A histidine in a loop of the target, a predicted DNA-binding protein of the MmcQ/YjbR family from Actinomycetes, stood out at the binding site, where it met separate strands of a 90-residue minibinder. All structures and outcomes described here were computed, and none was measured in an experiment.

Target sequence: MDAQKLQQIAGDCAADLPGTDLERRSAPDWDLYKVRGKVFLLMTDLPGHPVVILKADPDHAAALREQHSDITPGYHMNKTHWITVEGGGTVDEELVKELVVGSYRLVVDGLPRSLRPTGV

Starting binder sequence: GKEFLVTQSPVNDQMIQAKIRDIATGENYYFDVLYDPDVYKKPPRIRGSVYNEENDSAIVLFRFVSDKGYREITVEYNFDTKKVLAIRDL

Predicted starting complex, target first:
Amino acid sequence: MDAQKLQQIAGDCAADLPGTDLERRSAPDWDLYKVRGKVFLLMTDLPGHPVVILKADPDHAAALREQHSDITPGYHMNKTHWITVEGGGTVDEELVKELVVGSYRLVVDGLPRSLRPTGV
Amino acid sequence: GKEFLVTQSPVNDQMIQAKIRDIATGENYYFDVLYDPDVYKKPPRIRGSVYNEENDSAIVLFRFVSDKGYREITVEYNFDTKKVLAIRDL
């Protein structure tokens, strides 16, 4: 899938998740999607091309990188718990949405129960 | 070349803001450094800086410390475009 389309789909998916807030920074250019102040999706062009950066369970992250040439270790983030999706490979729209929701769930599951968004 | 001072301020538990002050003009420039709070319980710290005359940029060295060791990166900030050109691991 086209890399700019990748970011559009990931961002739209993230924006619909309960309690999500978007923070945009300009030096570096980061789009940071956060739930209760915790980042679960980062988007940037800083590597020289558009990327989406997501949290994943370490075993799942390793499997995804093995299965998809357009998934690499997390740019700037922890390489064990974060992945980068670059587009132009085997990742499709449905997988992107699954990865966004998966990252969100991992971050929410790490929150104190009282801070979790309603219904999650 | 250009002489400048770099300082940092907290933004939140995942981000600091670096401030570059041009000594000659008093002009201030800003960039952010994001860090993973699950890995790094304290913000990264400035360890040094240098002017890159070729790009008209500041190269600023940061050290991140965790219980497993440390990571160093450089951030290259361009004074003309007011953008971060690169983040590089050492």

That histidine, target His76, initially formed hydrogen bonds with binder Arg71 and the backbone of binder Leu34. Binder Asp32 paired with target Arg25, binder Asp36 hydrogen-bonded to target Trp82, and binder Gln14 reached the target backbone at Gly37 and Val39. Each variant was made from, and compared with, the best binder so far, called the working design.

Changing valine 65 to threonine left predicted binding unchanged. This position in binder strand 5 made no lasting contact with the target as either residue, so the added hydroxyl had no evident partner across the interface. The starting sequence remained the working design.

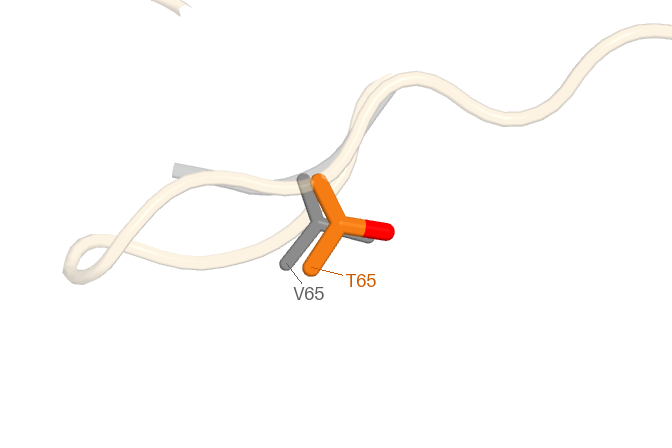
Valine 65 to threonine is shown with the old side chain in gray and the new in orange; target residues, blue in the close-ups, are too distant to appear here. The close-ups each come from a single predicted structure, whose polar contacts are dashed; the text follows the consensus of the predictions, so the two can differ.

Changing arginine 71 to tryptophan gave stronger predicted binding. In binder strand 6, the arginine had hydrogen-bonded to the backbone of target His76, whereas the tryptophan lay against target Lys79. An indole ring can cover the hydrocarbon part of a lysine without bringing a positive charge near it, which may explain the gain. Binder Leu34 also gained contact with target Leu42 and Met77, and binder Asp36 formed a salt bridge with target Lys55. Trp71 was carried forward.

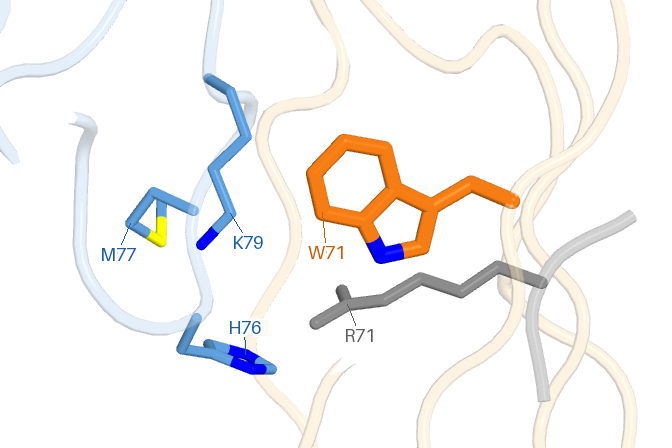
Arginine 71 to tryptophan is shown with target His76, Met77 and Lys79.

Valine 65 to threonine, tried again alongside Trp71, had a neutral predicted effect. Neither side chain engaged the target in any sustained way, and the valine stayed.

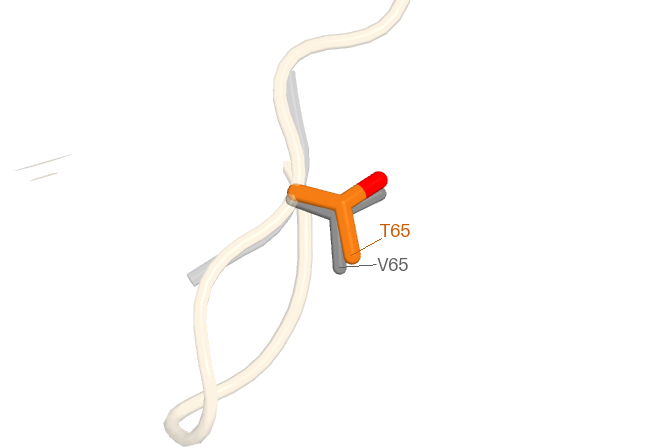
Valine 65 to threonine is shown with no target residue near enough to draw.

With leucine 34 changed to phenylalanine, predicted affinity was much lower. The leucine, in binder strand 3, sat among target Leu32, Leu42 and Met77. The phenylalanine kept the backbone hydrogen bond to target His76 and still touched Leu42 and Met77, but exchanged target Leu32 for target Val39. Since both residues are hydrophobic, the loss probably reflected shape, with the larger, flat ring fitting this patch less well. Leu34 was retained.

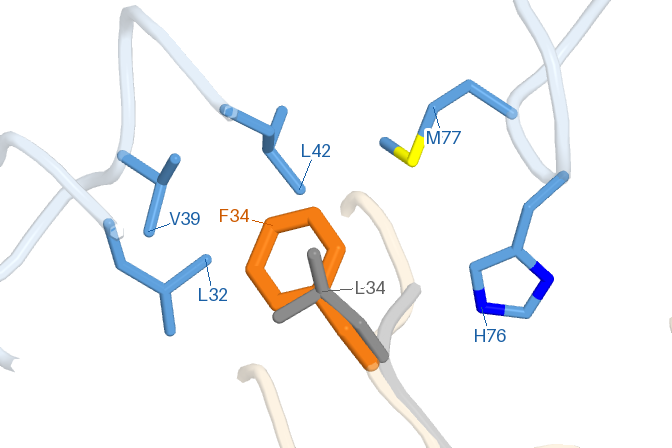
Leucine 34 to phenylalanine is shown among target Leu32, Val39, Leu42, His76 and Met77.

The next variant combined leucine 34 to histidine with alanine 86 to leucine, and predicted binding was greatly reduced. The binder could not be placed reliably on the target, leaving no new contacts to interpret. A polar ring on the hydrophobic patch was a plausible cause, as binder Ala86 had made no regular contact, but an effect of the extra bulk at position 86 could not be excluded. Neither change was kept.

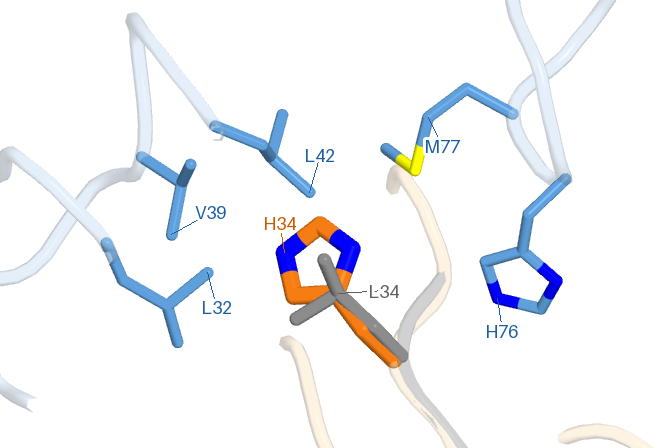
Leucine 34 to histidine is shown with the variant laid onto the earlier design's pose, beside target Leu32, Val39, Leu42, His76 and Met77.

Glutamine 14 to valine together with lysine 83 to arginine had a strongly negative predicted effect. Binder Gln14 had hydrogen-bonded to the backbone of target Gly37 and Val39, while the valine merely rested against target Val39 and Met77. Binder position 83 traded a salt bridge with target Asp29 for a hydrogen bond to the backbone of target Asp45. The binder shifted, losing its backbone links to target Ala27 and His76. The effects of the two changes could not be separated, and both were dropped.

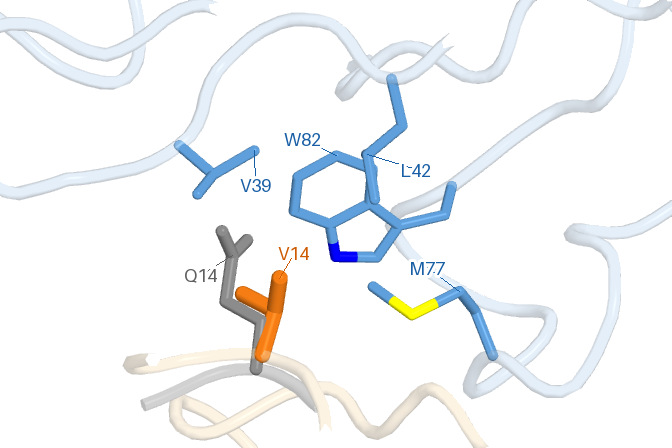
Glutamine 14 to valine is shown with the old binder laid onto the new pose, near target Val39, Leu42, Met77 and Trp82.

Glutamine 14 to leucine, made alone, gave much weaker predicted binding. The leucine found nonpolar contacts with target Val39, Leu42, Met77 and Trp82, but its side chain could not replace the glutamine's hydrogen bonds. The binder moved again, and its Leu34 lost both the contact with target Leu42 and the bond to target His76. A polar residue in this binder loop therefore appeared to help hold the binder in position. Gln14 stayed.

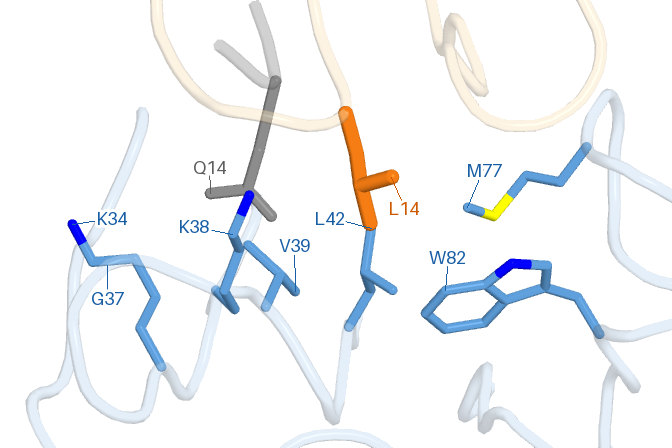
Glutamine 14 to leucine is shown with target Lys34, Gly37, Lys38, Val39, Leu42, Met77 and Trp82.

Changing phenylalanine 31 to proline was expected to hurt binding badly. The phenylalanine had leaned on target Ala27, which the proline only grazed. Proline also lacks an amide hydrogen and tends to disturb strands, so it may have strained binder strand 3. In keeping with that, binder Leu34 moved from target Leu42 and Met77 to target Trp30 and His76. The change was not adopted.

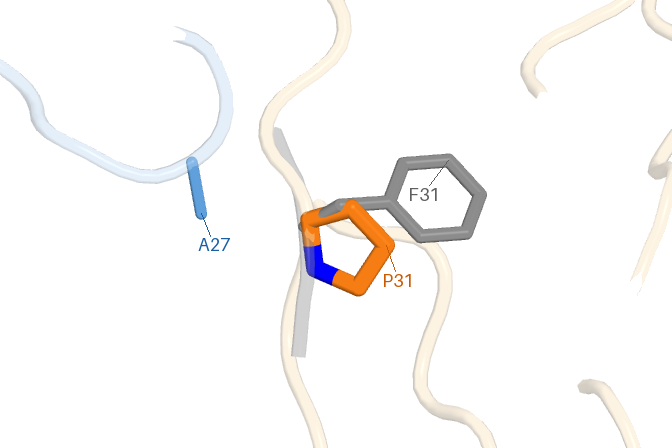
Phenylalanine 31 to proline is shown beside target Ala27.

When methionine 15 to isoleucine was paired with valine 39 to aspartate, predicted affinity stayed about level. Binder Ile15 lay against target Arg25, as the methionine had. Binder Asp39 kept the valine's contacts with target Asn78 and His81 and added hydrogen bonds to target His81 and Trp82. Losses elsewhere, including the salt bridge between binder Lys83 and target Asp29, may have offset these additions. The working design remained as it was.

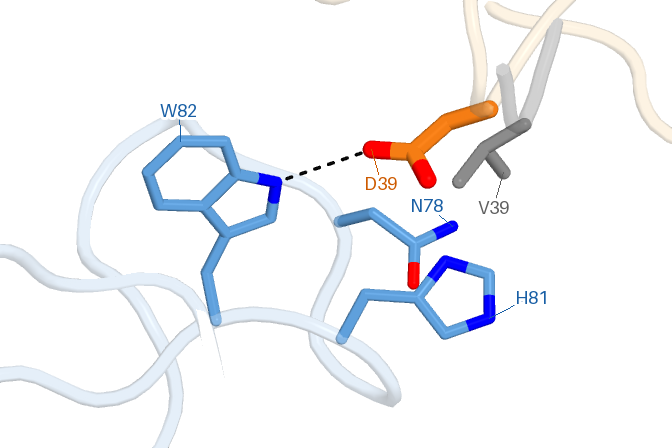
Binder valine 39 to aspartate is shown with target Asn78, His81 and Trp82.

Glutamate 3 to arginine with asparagine 12 to aspartate improved predicted binding. In binder strand 1, Asn12 had only brushed target Lys34, whereas the similarly sized but negative aspartate formed a salt bridge with it. Binder position 3 made no stable contact before or after. The salt bridge offered a possible explanation, but neither change was tested alone, so the gain belonged to the pair. Both entered the working design.

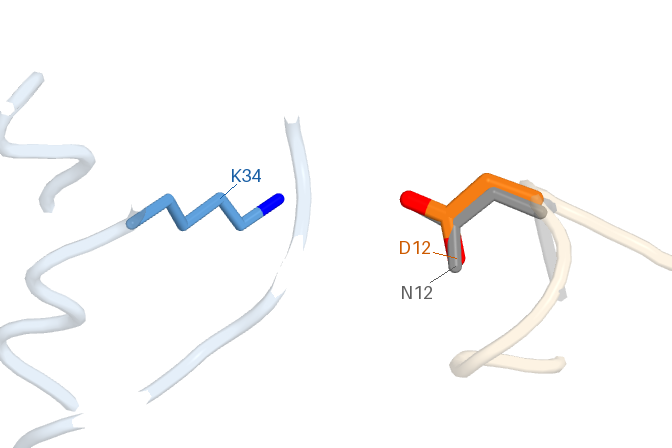
Asparagine 12 to aspartate is shown next to target Lys34.

After tyrosine 40 was changed to aspartate, predicted affinity was much higher. The tyrosine, in a binder loop, had rested on target Asn78, and the aspartate hydrogen-bonded to it instead. Binder Trp71 also gained contact with target Met77 and Asn78 and a hydrogen bond to the backbone of target His76, although binder Asp38 lost its salt bridge with target Lys55. The smaller polar side chain may have let the binder settle more closely along this target loop. Asp40 was carried forward.

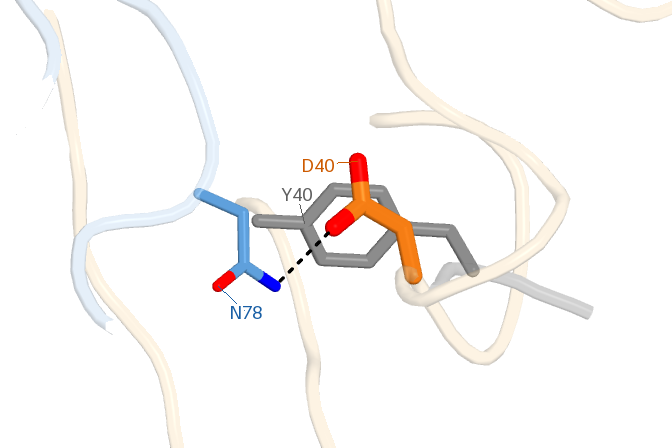
Tyrosine 40 to aspartate is shown with target Asn78.

Changing glutamine 14 to aspartate made little difference to predicted binding. The hydrogen bonds to the backbone of target Gly37 and Val39 gave way to a salt bridge with target Lys34. Taken with the valine and leucine variants, this suggested that one polar attachment could stand in for another here, while nonpolar contact could not. The working design kept Gln14.

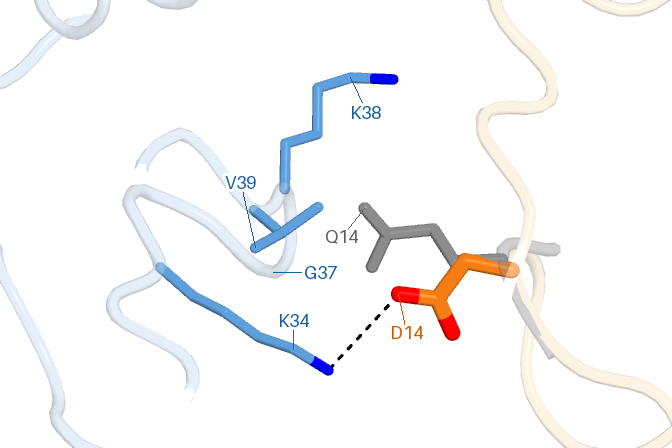
Glutamine 14 to aspartate is shown with target Lys34, Gly37, Lys38 and Val39.

Aspartate 40 to tyrosine and tryptophan 71 to arginine, both returns to starting residues, made predicted binding far weaker. Binder Tyr40 had no consistent target contact, so the hydrogen bond to target Asn78 was gone. Binder Arg71 still bonded to the backbone of target His76 but placed its positive charge near target Lys79, where the tryptophan had lain along the loop. The result agreed with the earlier single changes without showing how much each reversal cost. Asp40 and Trp71 stayed.

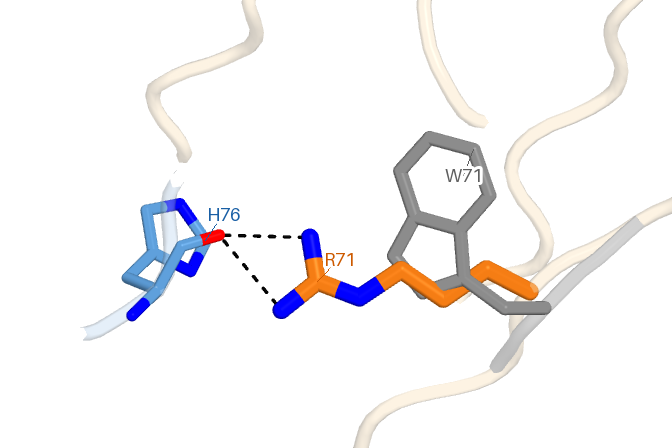
Tryptophan 71 to arginine is shown near target His76, with the old binder laid onto the new pose.

For lysine 83 to tyrosine, the predicted effect was negligible. By this stage binder Lys83 made only marginal contact with target Asp29, so there was probably little to lose, and the tyrosine found no lasting partner. The lysine was retained.

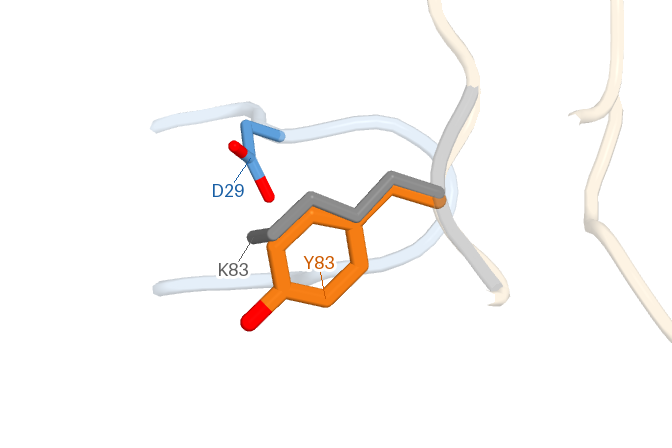
Lysine 83 to tyrosine is shown with target Asp29.

Phenylalanine 64 to leucine left predicted affinity essentially unchanged. Both side chains only skimmed target His76 from binder strand 5, suggesting that the aromatic ring added little to the interface. The change was not carried forward.

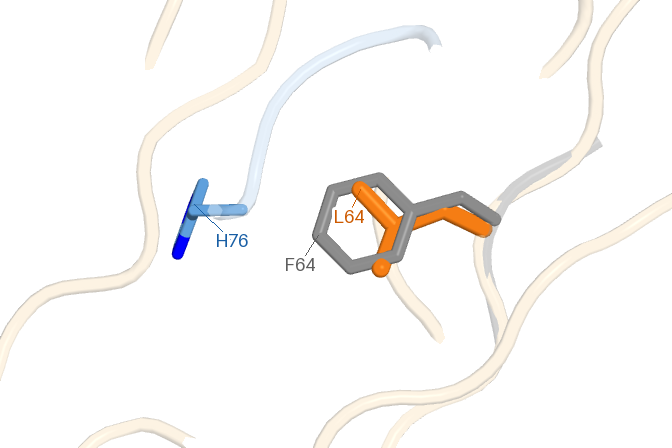
Phenylalanine 64 to leucine is shown beside target His76.

Combining valine 39 to histidine with isoleucine 87 to lysine reduced predicted binding. Binder His39 hydrogen-bonded to target Lys55 and His81 but lost the contact and backbone hydrogen bond that the valine had made with target Asn78. Binder Lys87 remained against target Tyr75 and His76 but gave up the isoleucine's contacts with target Pro28 and Leu46, a nonpolar surface likely to suit a charged residue less well. Either loss could have been responsible, and neither change was adopted.

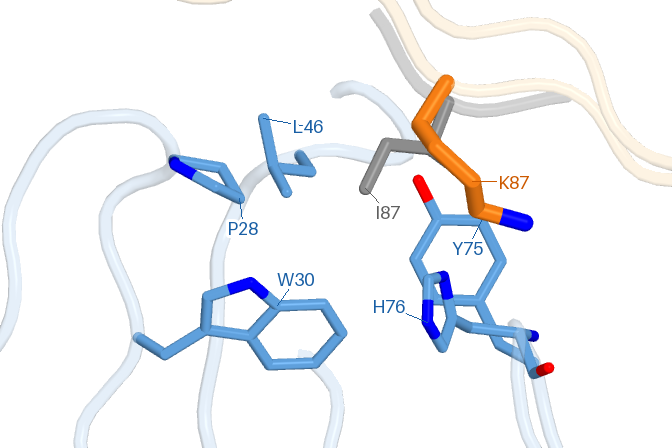
Isoleucine 87 to lysine is shown among target Pro28, Trp30, Leu46, Tyr75 and His76.

Changing aspartate 36 to glutamate had a large negative predicted effect. The glutamate kept the salt bridge with target Lys55 and the hydrogen bond to target Trp82, so its own contacts did not explain the result. Elsewhere, hydrogen bonds from binder Asp40 to target Asn78 and from binder Trp71 to target His76 disappeared. Accommodating the extra methylene group may have nudged the binder away from that target loop. Asp36 was kept.

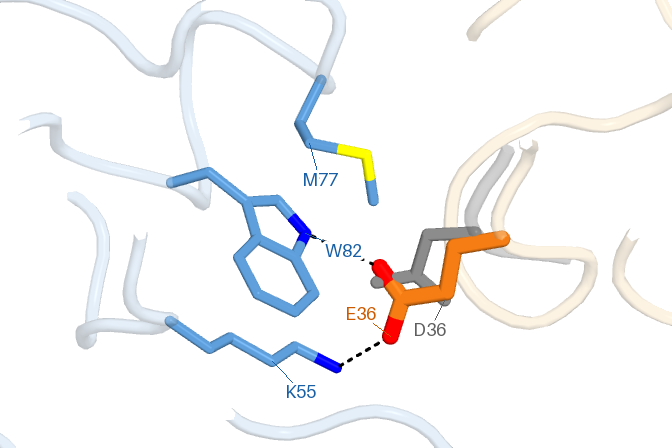
Aspartate 36 to glutamate is shown with target Lys55, Met77 and Trp82.

A variant carrying glutamine 14 to leucine and aspartate 40 to alanine had far lower predicted affinity. Binder Leu14 touched target Val39 without hydrogen-bonding to the backbone, and binder Ala40 no longer engaged target Asn78. Binder Asp32 also lost its salt bridge with target Arg25. Because the leucine alone had been very costly in an earlier design, the alanine's share was uncertain. Both changes were discarded.

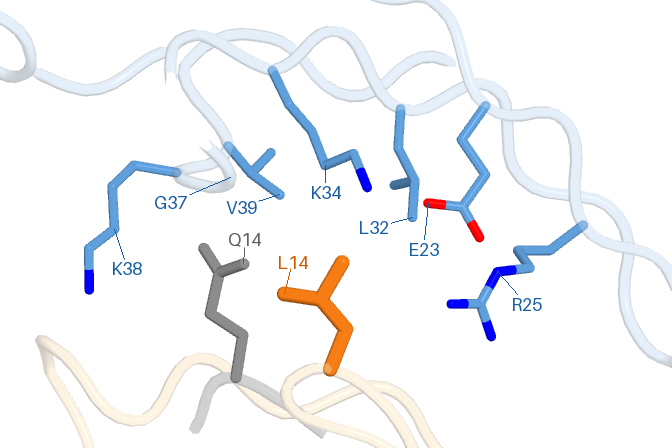
Glutamine 14 to leucine is shown with target Glu23, Arg25, Leu32, Lys34, Gly37, Lys38 and Val39.

With tyrosine 35 changed to arginine, predicted binding was about the same. Each residue made only glancing contact with target Met77, which probably explained the tolerance at this binder loop position. Binder Met15 lost its contact with target Arg25 at no apparent cost. Tyr35 stayed.

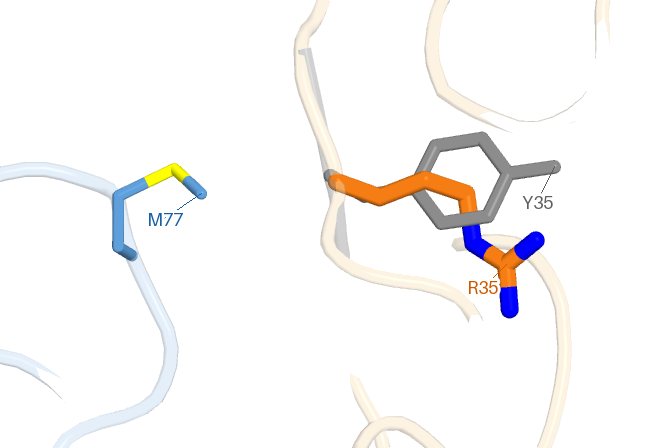
Tyrosine 35 to arginine is shown near target Met77.

The best design overall thus carried glutamate 3 to arginine, asparagine 12 to aspartate, tyrosine 40 to aspartate and arginine 71 to tryptophan. Its predicted binding was much stronger than that of the starting binder, and its interface was modelled with confidence.

Final binder sequence: GKRFLVTQSPVDDQMIQAKIRDIATGENYYFDVLYDPDVDKKPPRIRGSVYNEENDSAIVLFRFVSDKGYWEITVEYNFDTKKVLAIRDL

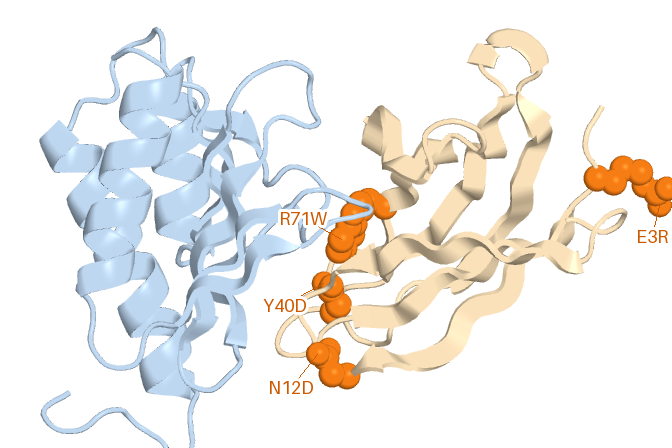
The whole final complex is shown with the target in pale blue, the binder in pale orange and the side chains that differ from the start as orange spheres.

The predictions favored a binder fitted closely to the target stretch from Tyr75 to Trp82. The clearest gains came from tryptophan at binder position 71, lying along target Met77 to Lys79, and aspartate at position 40, hydrogen-bonded to target Asn78. Binder position 36 called for the short reach of aspartate toward target Lys55 and Trp82. Elsewhere on the binder, the predictions favored leucine at 34 for the hydrophobic patch, phenylalanine over proline at 31, and a polar residue, glutamine or aspartate, at 14. Binder Asp32, paired with target Arg25, was never varied. Binder Arg3 and Asp12 were supported only as a pair, and the salt bridge from Asp12 was not among the final contacts.

The predictions argued against phenylalanine at binder position 34, a nonpolar residue at 14, proline within strand 3, a longer acid at 36, and a return to tyrosine at 40 or arginine at 71. Histidine at 34 with leucine at 86, and histidine at 39 with lysine at 87, were disfavored as combinations. The changes tried at binder positions 35, 64, 65 and 83, which had little or no contact with the target, offered no predicted gain on their own.